# Editing a nanobody against 4-carboxymuconolactone decarboxylase

Target sequence: MPPPKRDRWRETVDRDRRASSTLLRVTQGNSTDDRPTTRAERYEHGRAVFGAVNEAAPGAIAEALADVSPELEHQISAWAYGEMYARPHLEPRDRQLVTLGMLAALGGCEAQLDIHVGTALDVGLTPREIVEALLQSAVYCGFPRALNATAVAKEVFGRRGLLPVE

Starting nanobody sequence: QVQLVESGGGLVQPGGSLRLSCAASGFTFDHVAMGWYRQAPGKQRELVARFLSEDNANYADSVKGRFTISGDNAKNTVYLQMNSLKPEDTAVYYCNAVEYDTKRIFRRYHYWGQGTQVTVSS

Predicted complex (target, then binder):
Amino acid sequence: MPPPKRDRWRETVDRDRRASSTLLRVTQGNSTDDRPTTRAERYEHGRAVFGAVNEAAPGAIAEALADVSPELEHQISAWAYGEMYARPHLEPRDRQLVTLGMLAALGGCEAQLDIHVGTALDVGLTPREIVEALLQSAVYCGFPRALNATAVAKEVFGRRGLLPVE
Amino acid sequence: QVQLVESGGGLVQPGGSLRLSCAASGFTFDHVAMGWYRQAPGKQRELVARFLSEDNANYADSVKGRFTISGDNAKNTVYLQMNSLKPEDTAVYYCNAVEYDTKRIFRRYHYWGQGTQVTVSS
């Protein structure tokens, strides 16, 4: 069964799924939704979801990890993006706010914070909204982690010409 | 070294159109995201359009439906088609590029053009 190339899944990231791909559909009672079911299909879908908010990052991370841990890149694309970030009920901007708070609280995630502050801007969050999310995280993760996260956001804003924050 | 060269700015009357171009060169890596920002006098620089994929872009609310970003990979060039221009669109327009390092994961390099002036006045 040819998959309708995610055209039933994603409209914003699925323009390059036309055509040459074989489509697969799995059907069972309430388990017969149109979500991809094979490892390859989940990866393809996840790459499309990831690429919708950051076109260059999926290819770059795939290339960077290819000679050390292609499976890590597979799981980022197929699972984190394709299975988690693609879920309904939260808008992309709201998902980025949750992500920023969690990364700030973990600490040691400055590289991931750099990426996700950028993604937050790209999905329509303002610098003020981003700063407020990082400030709120201090209630649970303390000043050192909030300061470290805010410093990353400041660097991203500076590179994009968005300082001062208003 | 990386260079971004904008062109296509100028003086135009309200309701008119302009097409901006940004020719890019000198990237080390093949993974580059491009977009347009603008800065009016006395205002902060703001995102105008970011090219997310061939069929998907992010636009500032103030330009949706009037501006279209596109790219030509063979020429390593990104374009901004600006229609139905308003006096509020008067600004210096900057091309921006983010180059993703595939050897040093998570490293990214930001580049700006020198800007091209767009003036919309009657």

The site on 4-carboxymuconolactone decarboxylase is mostly helical. The nanobody's three binding loops, CDR1 to CDR3, lie along target Ala52 to Leu65. CDR2 also reaches target Asp122, while CDR3 covers target Ala111, Asp114 and Ile115 and, with the framework, meets target Arg159 and Arg160.

All structures and outcomes here are computed predictions, not laboratory measurements. Numbering is sequential along each chain and follows no antibody scheme. Each trial edits the best nanobody so far, called the parent sequence, and is compared with it. Residues belong to the nanobody unless marked as the target's.

## CDR3 and the neighbouring CDR1

Trial 1 makes Thr102Asn/Phe106Ser, and predicted affinity is lower. In the parent sequence, Thr102 rests against target Ala60 and Glu63, and Phe106 against target Ala111 and Ile115. The variant cannot be placed reliably. Losing an aromatic ring from a nonpolar patch is a plausible cause, though the two edits are not separated.

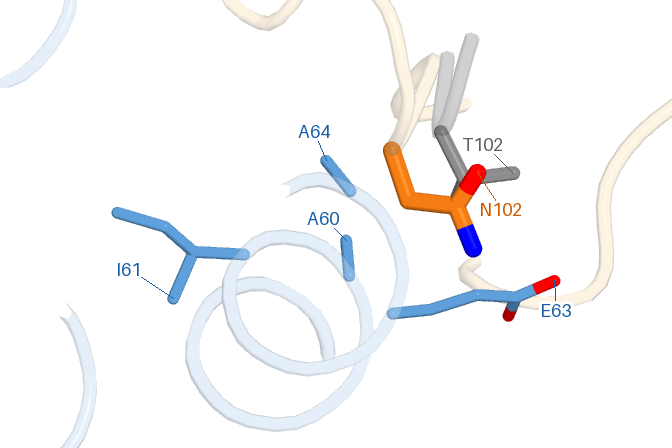
Thr102Asn near target Ala60, Glu63 and Ala64, with the old side chain gray, the new one orange and target residues blue. Only one of the repeated predictions is pictured each time, with dashes for its possible hydrogen bonds; only those that persist from model to model count as bonds in the text.

With Ala33Met/Phe106Thr in trial 2, predicted affinity is much lower. Ala33 only grazes target Ala56, whereas Phe106 covers target Ala111 and Ile115. No dependable pose emerges. Threonine may be too small and polar to replace the ring, but the methionine could also contribute.

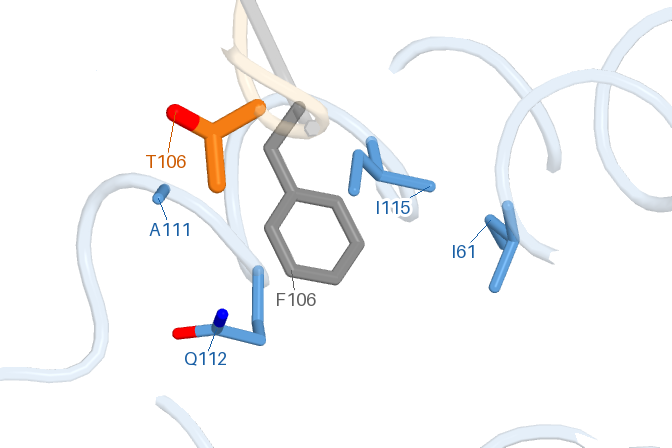
Phe106Thr beside target Ile61, Ala111, Gln112 and Ile115.

Trial 3 introduces Val98Glu/Arg108Tyr and gives much higher predicted affinity. Val98 has no lasting contact, but Glu98 forms a salt bridge with target Arg160. Arg108 pairs with target Asp114 at the price of placing its positive charge near target Arg159. Tyr108 hydrogen-bonds to both and still lies against target Asp114 and Ile115. Together the edits probably suit this arginine-rich patch by adding an attraction and removing a repulsion. Both are carried forward.

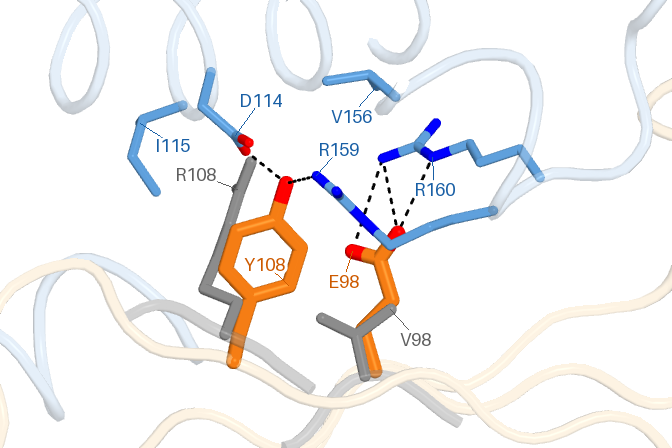
Val98Glu/Arg108Tyr with target Asp114, Ile115, Arg159 and Arg160.

## CDR2 and the tip of CDR3

Asn56Tyr/Ile105Pro, in trial 4, lowers predicted affinity. Asn56 brushes target Glu11 and Ala52, while Tyr56 leans on target Arg18. Ile105 contacts target Ala64 and Leu65, but Pro105 keeps only the alanine. The lost hydrophobic contact, or proline's constraint on the loop, may outweigh anything the tyrosine adds.

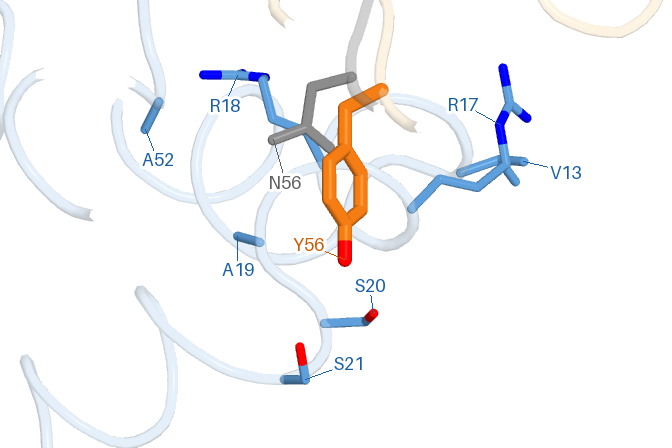
Asn56Tyr near target Val13, Arg18 and Ala52.

Trial 5 tests Ser53Thr/Thr102Met, for which predicted affinity is much lower. Ser53 sits against target Glu55. Thr102 touches target Ala60 and Glu63 and shares a backbone hydrogen bond with target Ala64. The variant has no reliable pose, perhaps because one or both positions have little room for a larger side chain.

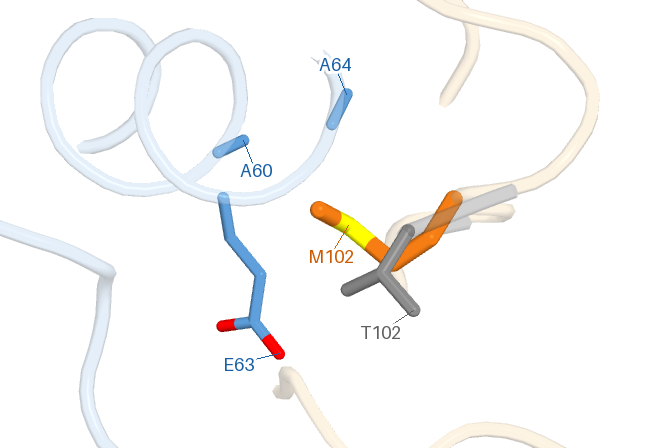
Thr102Met beside target Ala60, Glu63 and Ala64.

Trial 6 combines Ala33Ile/Asn56Tyr/Ile105Pro, and predicted affinity is far lower. Relative to trial 4, it adds a larger CDR1 side chain where Ala33 skims target Ala56. That addition appears unhelpful in this combination, but without a trustworthy pose the contacts cannot show why.

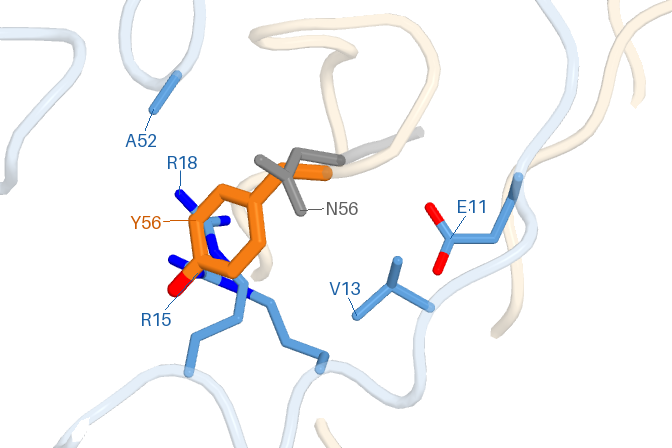
Asn56Tyr with target Glu11, Arg15, Arg18 and Ala52.

Phe51Leu/Tyr59Phe leaves predicted affinity about the same in trial 7. Phe51 rests on target Trp9, and Tyr59 just reaches target Glu11. The pose shifts and neither replacement holds a steady contact, suggesting that these CDR2 interactions matter little. The parent sequence is retained.

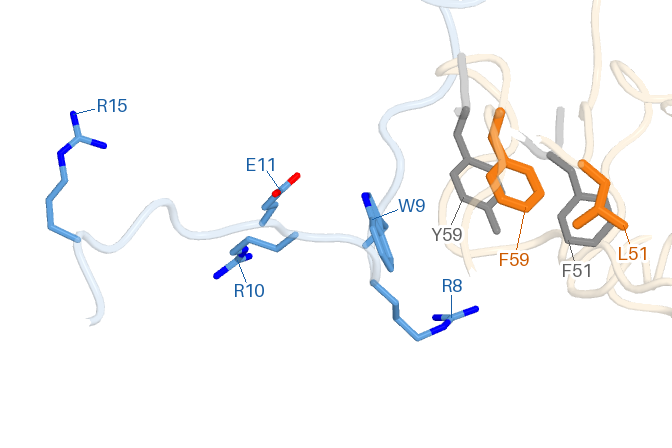
Phe51Leu/Tyr59Phe near target Trp9, Arg10 and Glu11.

In trial 8, Met34Phe/Leu52Gln/Ser53Glu gives much lower predicted affinity. Met34 in CDR1 has no stable contact. Leu52 lies against target Val53 and Asp122, and its backbone bonds to that of target Glu55, which Ser53 also touches. The variant's placement is uncertain. Glutamine may weaken nonpolar packing, and glutamate may be repelled by the nearby acidic residues.

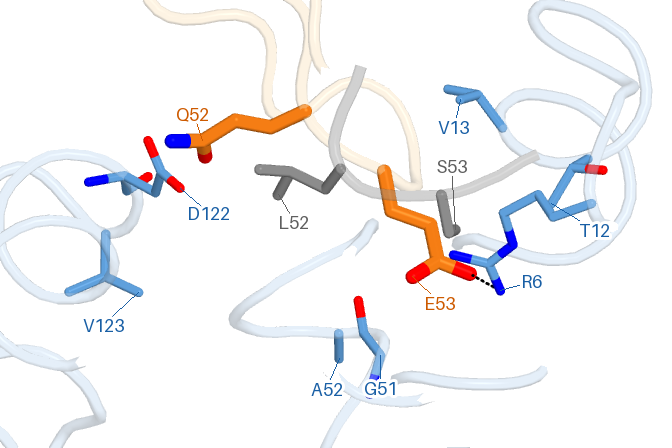
Leu52Gln/Ser53Glu with target Ala52, Asp122 and Val123.

## CDR3 at target Arg159 and Arg160

Trial 9 makes Glu98Asp/Tyr108Val, and predicted affinity is much lower. In a shifted pose, Asp98 scarcely reaches target Arg160, and the salt bridge is gone. Val108 loses the hydrogen bonds to target Asp114 and Arg159 and only brushes target Ile115. Since aspartate keeps the negative charge, reach seems important to the bridge, although either edit could account for the decline.

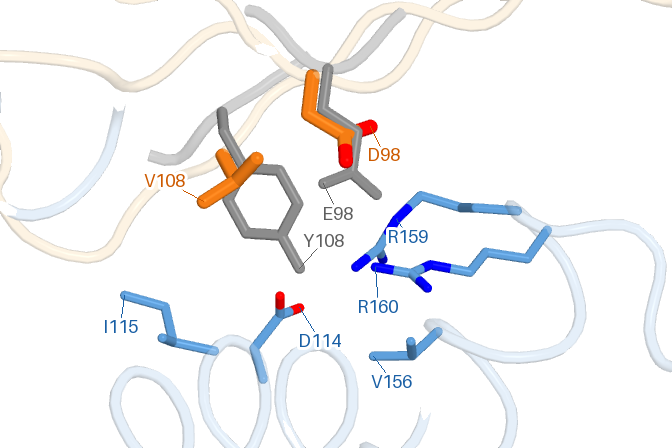
Glu98Asp/Tyr108Val beside target Asp114, Ile115, Arg159 and Arg160.

After Met34Phe/His110Ala in trial 10, predicted affinity is essentially unchanged. Position 34 has no steady contact before or after. Ala110 gives up the histidine's hydrogen bond to target Arg159 but still touches it, and Tyr108 settles against the same arginine as the pose moves. That bond therefore looks dispensable. Neither edit is kept.

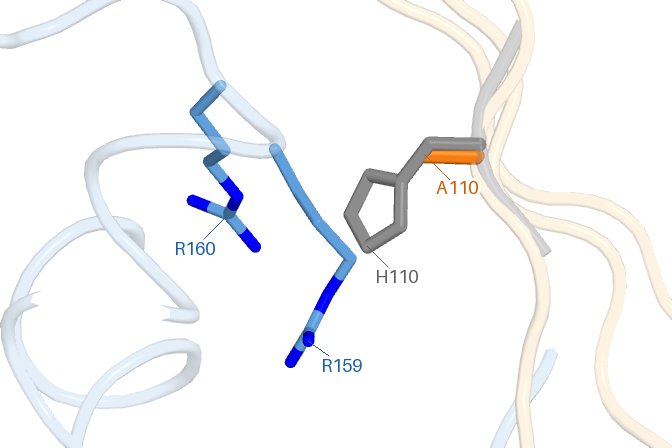
His110Ala next to target Arg159 and Arg160.

Trial 11, Ala57Thr/Phe106Ile/His110Asp, yields far lower predicted affinity. In the parent sequence, the backbone of CDR2 Ala57 bonds to target Glu11, Phe106 contacts target Ile61, Ala111 and Gln112, and His110 bonds to target Arg159. No credible pose results, even though an acid might be expected to suit that arginine. Isoleucine may be a poor substitute for the flat ring, but its effect is not isolated.

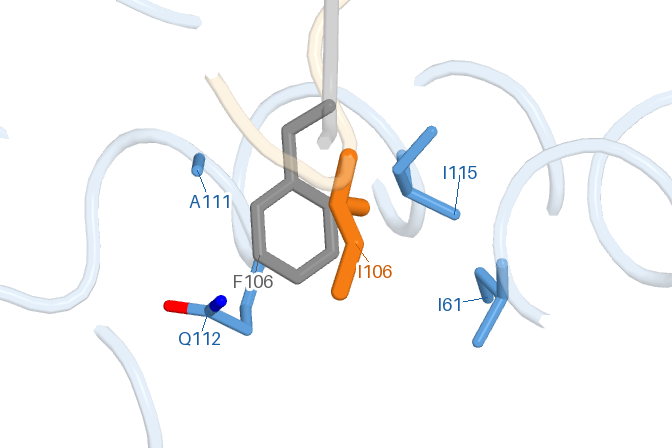
Phe106Ile among target Ile61, Ala111, Gln112 and Ile115.

## CDR1, CDR2 and adjoining contacts

For Phe51Trp/Lys103Arg in trial 12, predicted affinity is lower. Trp51 loses the contact with target Trp9, while CDR3 position 103 grazes target Ala64 either way. Trial 7 loses the same tryptophan contact without penalty, so a likelier cause is the shift in pose, which here removes a backbone hydrogen bond from Glu54 to target Glu55.

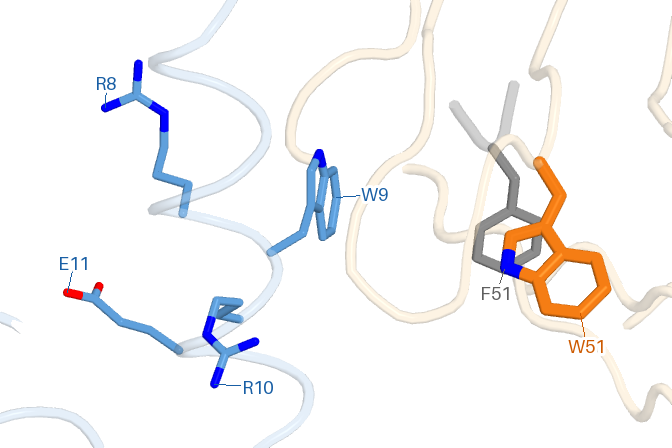
Phe51Trp near target Arg8, Trp9, Arg10 and Glu11.

Trial 13 introduces Phe29Ser/Asp55Thr/Ala57Ile, and predicted affinity is higher. The edited residues explain little directly: position 29 has no steady contact, Thr55 trades a faint contact with target Glu11 for others around target Leu23 and Ala52, and Ile57 loses the backbone bond to target Glu11. However, the pose shifts so that Ser53 and Asn56 bond to the backbones of target Ala52 and Val53, respectively, and Leu52 meets target Asn54. Glu54 also moves away from the like charge of target Glu55. The gain plausibly comes from this reseating of CDR2, and all three edits are carried forward.

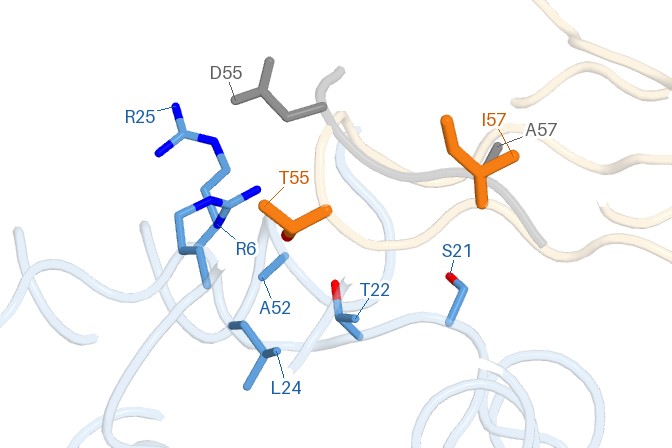
Asp55Thr/Ala57Ile with target Ser21, Thr22, Arg25 and Ala52.

Thr55Gln/Asn58Arg, in trial 14, gives similar predicted affinity. Gln55 makes firmer contact with target Leu23, while Arg58 loses the asparagine's hydrogen bond to the backbone of target Asp122 and only skims that region. The gain and loss may cancel, and the parent sequence stands.

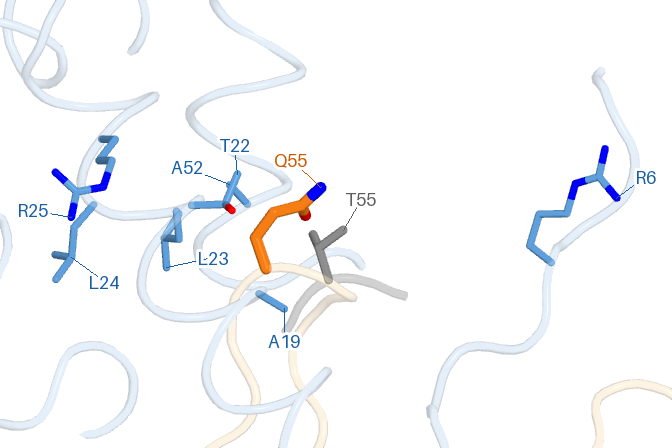
Thr55Gln beside target Thr22, Leu23 and Arg25.

With Ala33Ile/Asn56Phe in trial 15, predicted affinity is higher. Ile33 fits against target Asn54 and Ala56, which alanine hardly reaches. Phe56 exchanges a hydrogen bond to the target's backbone for contact with target Val53, Asp122 and Val123. As the pose adjusts, His31 bonds to the backbone of target Ala56 and Phe106 meets target Ile61. Better burial of nonpolar surface is the likely benefit, and both edits are kept. Ala33Ile also appears in trial 6, so its value seems to depend on the surrounding sequence.

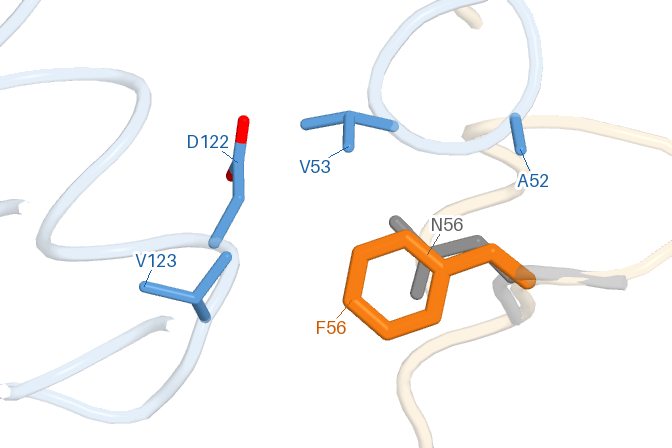
Asn56Phe with target Ala52, Val53, Asp122 and Val123.

Trial 16 tests Asp30Arg/Lys103Asn, with no clear change in predicted affinity. Arg30 loses the aspartate's glancing contacts with target Lys5 and Arg8, and Asn103, like lysine, just brushes target Ala64. The pose moves and His31 loses its bond to target Ala56. Both edited positions appear peripheral, and neither edit is adopted.

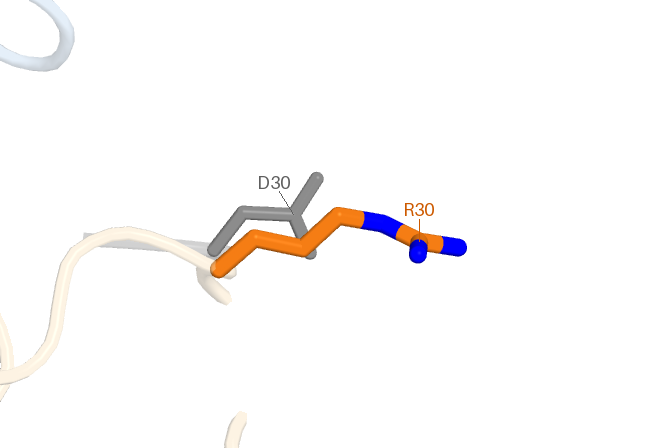
Asp30Arg, with no target residue close enough to be drawn.

In trial 17, Ser29Gly/Arg50Pro/Ser53Asp makes predicted affinity much lower. Ser29 has no regular contact, but Arg50 forms a salt bridge with target Asp122, and Ser53 bonds to the backbone of target Ala52. The variant cannot be positioned with confidence. Proline removes the bridging charge and may distort the strand entering CDR2, while aspartate may fit poorly in the serine's place.

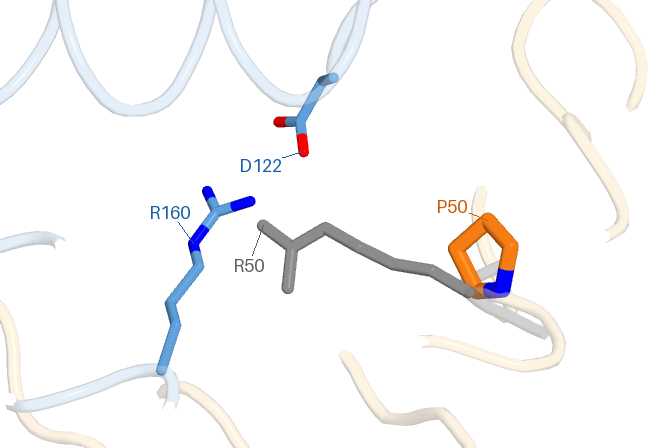
Arg50Pro near target Asp122 and Arg160.

Phe56Glu/Tyr100Asp, in trial 18, gives far lower predicted affinity. Phe56 covers target Val53, Asp122 and Val123. Tyr100 in CDR3 bonds to target Asn54 and lies across target Ala56, Ala57 and Ala60. No reliable pose remains, probably because two rings on largely nonpolar surfaces become acids, one of them beside a target aspartate.

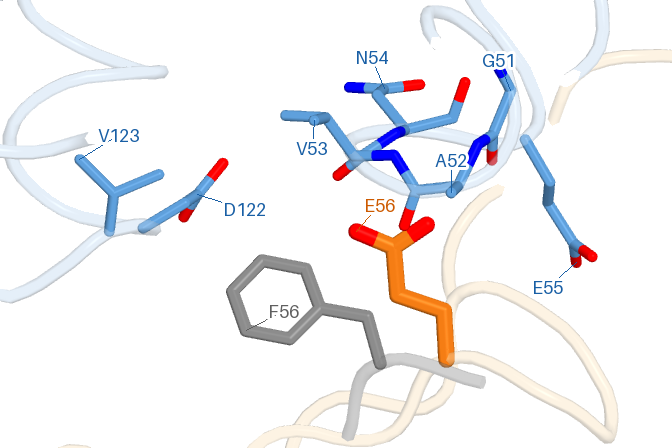
Phe56Glu beside target Val53, Glu55, Asp122 and Val123.

## The whole interface

The best design comes from trial 15 and carries Phe29Ser/Ala33Ile/Asp55Thr/Asn56Phe/Ala57Ile/Val98Glu/Arg108Tyr. Its interface is modelled with confidence, and its predicted affinity is much higher than that of the starting nanobody.

Final nanobody sequence: QVQLVESGGGLVQPGGSLRLSCAASGFTSDHVIMGWYRQAPGKQRELVARFLSETFINYADSVKGRFTISGDNAKNTVYLQMNSLKPEDTAVYYCNAEEYDTKRIFRYYHYWGQGTQVTVSS

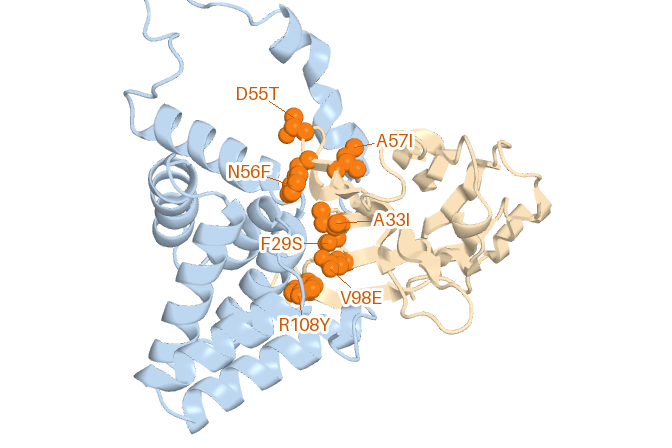
The whole final complex, with the target pale blue, the nanobody pale orange and side chains that differ from the start as orange spheres.

At the charged part of the site, the predictions favor an acid at position 98 long enough to reach target Arg160, together with a neutral, hydrogen-bonding aromatic at 108 between target Asp114 and Arg159. They also favor keeping Arg50 opposite target Asp122.

On the less polar surfaces, they favor Phe56 over target Val53 and Val123, paired with Ile33 near target Ala56. The preferred CDR3 keeps Tyr100 across the target's alanines, Ile105 at target Leu65 and Phe106 between target Ile61 and Ile115. Small side chains, Ser53 and Thr102, suit the places where the loops approach the target's backbone. Positions 30 and 59 appear to matter little, and position 110 tolerates alanine.

Because every trial combines edits, these preferences are inferences. The predictions argue against shortening residues 98 and 108, removing the rings at 56, 100 and 106, enlarging residues 53 and 102, placing proline at 50 or 105, and setting acids against the target's nonpolar or acidic surfaces.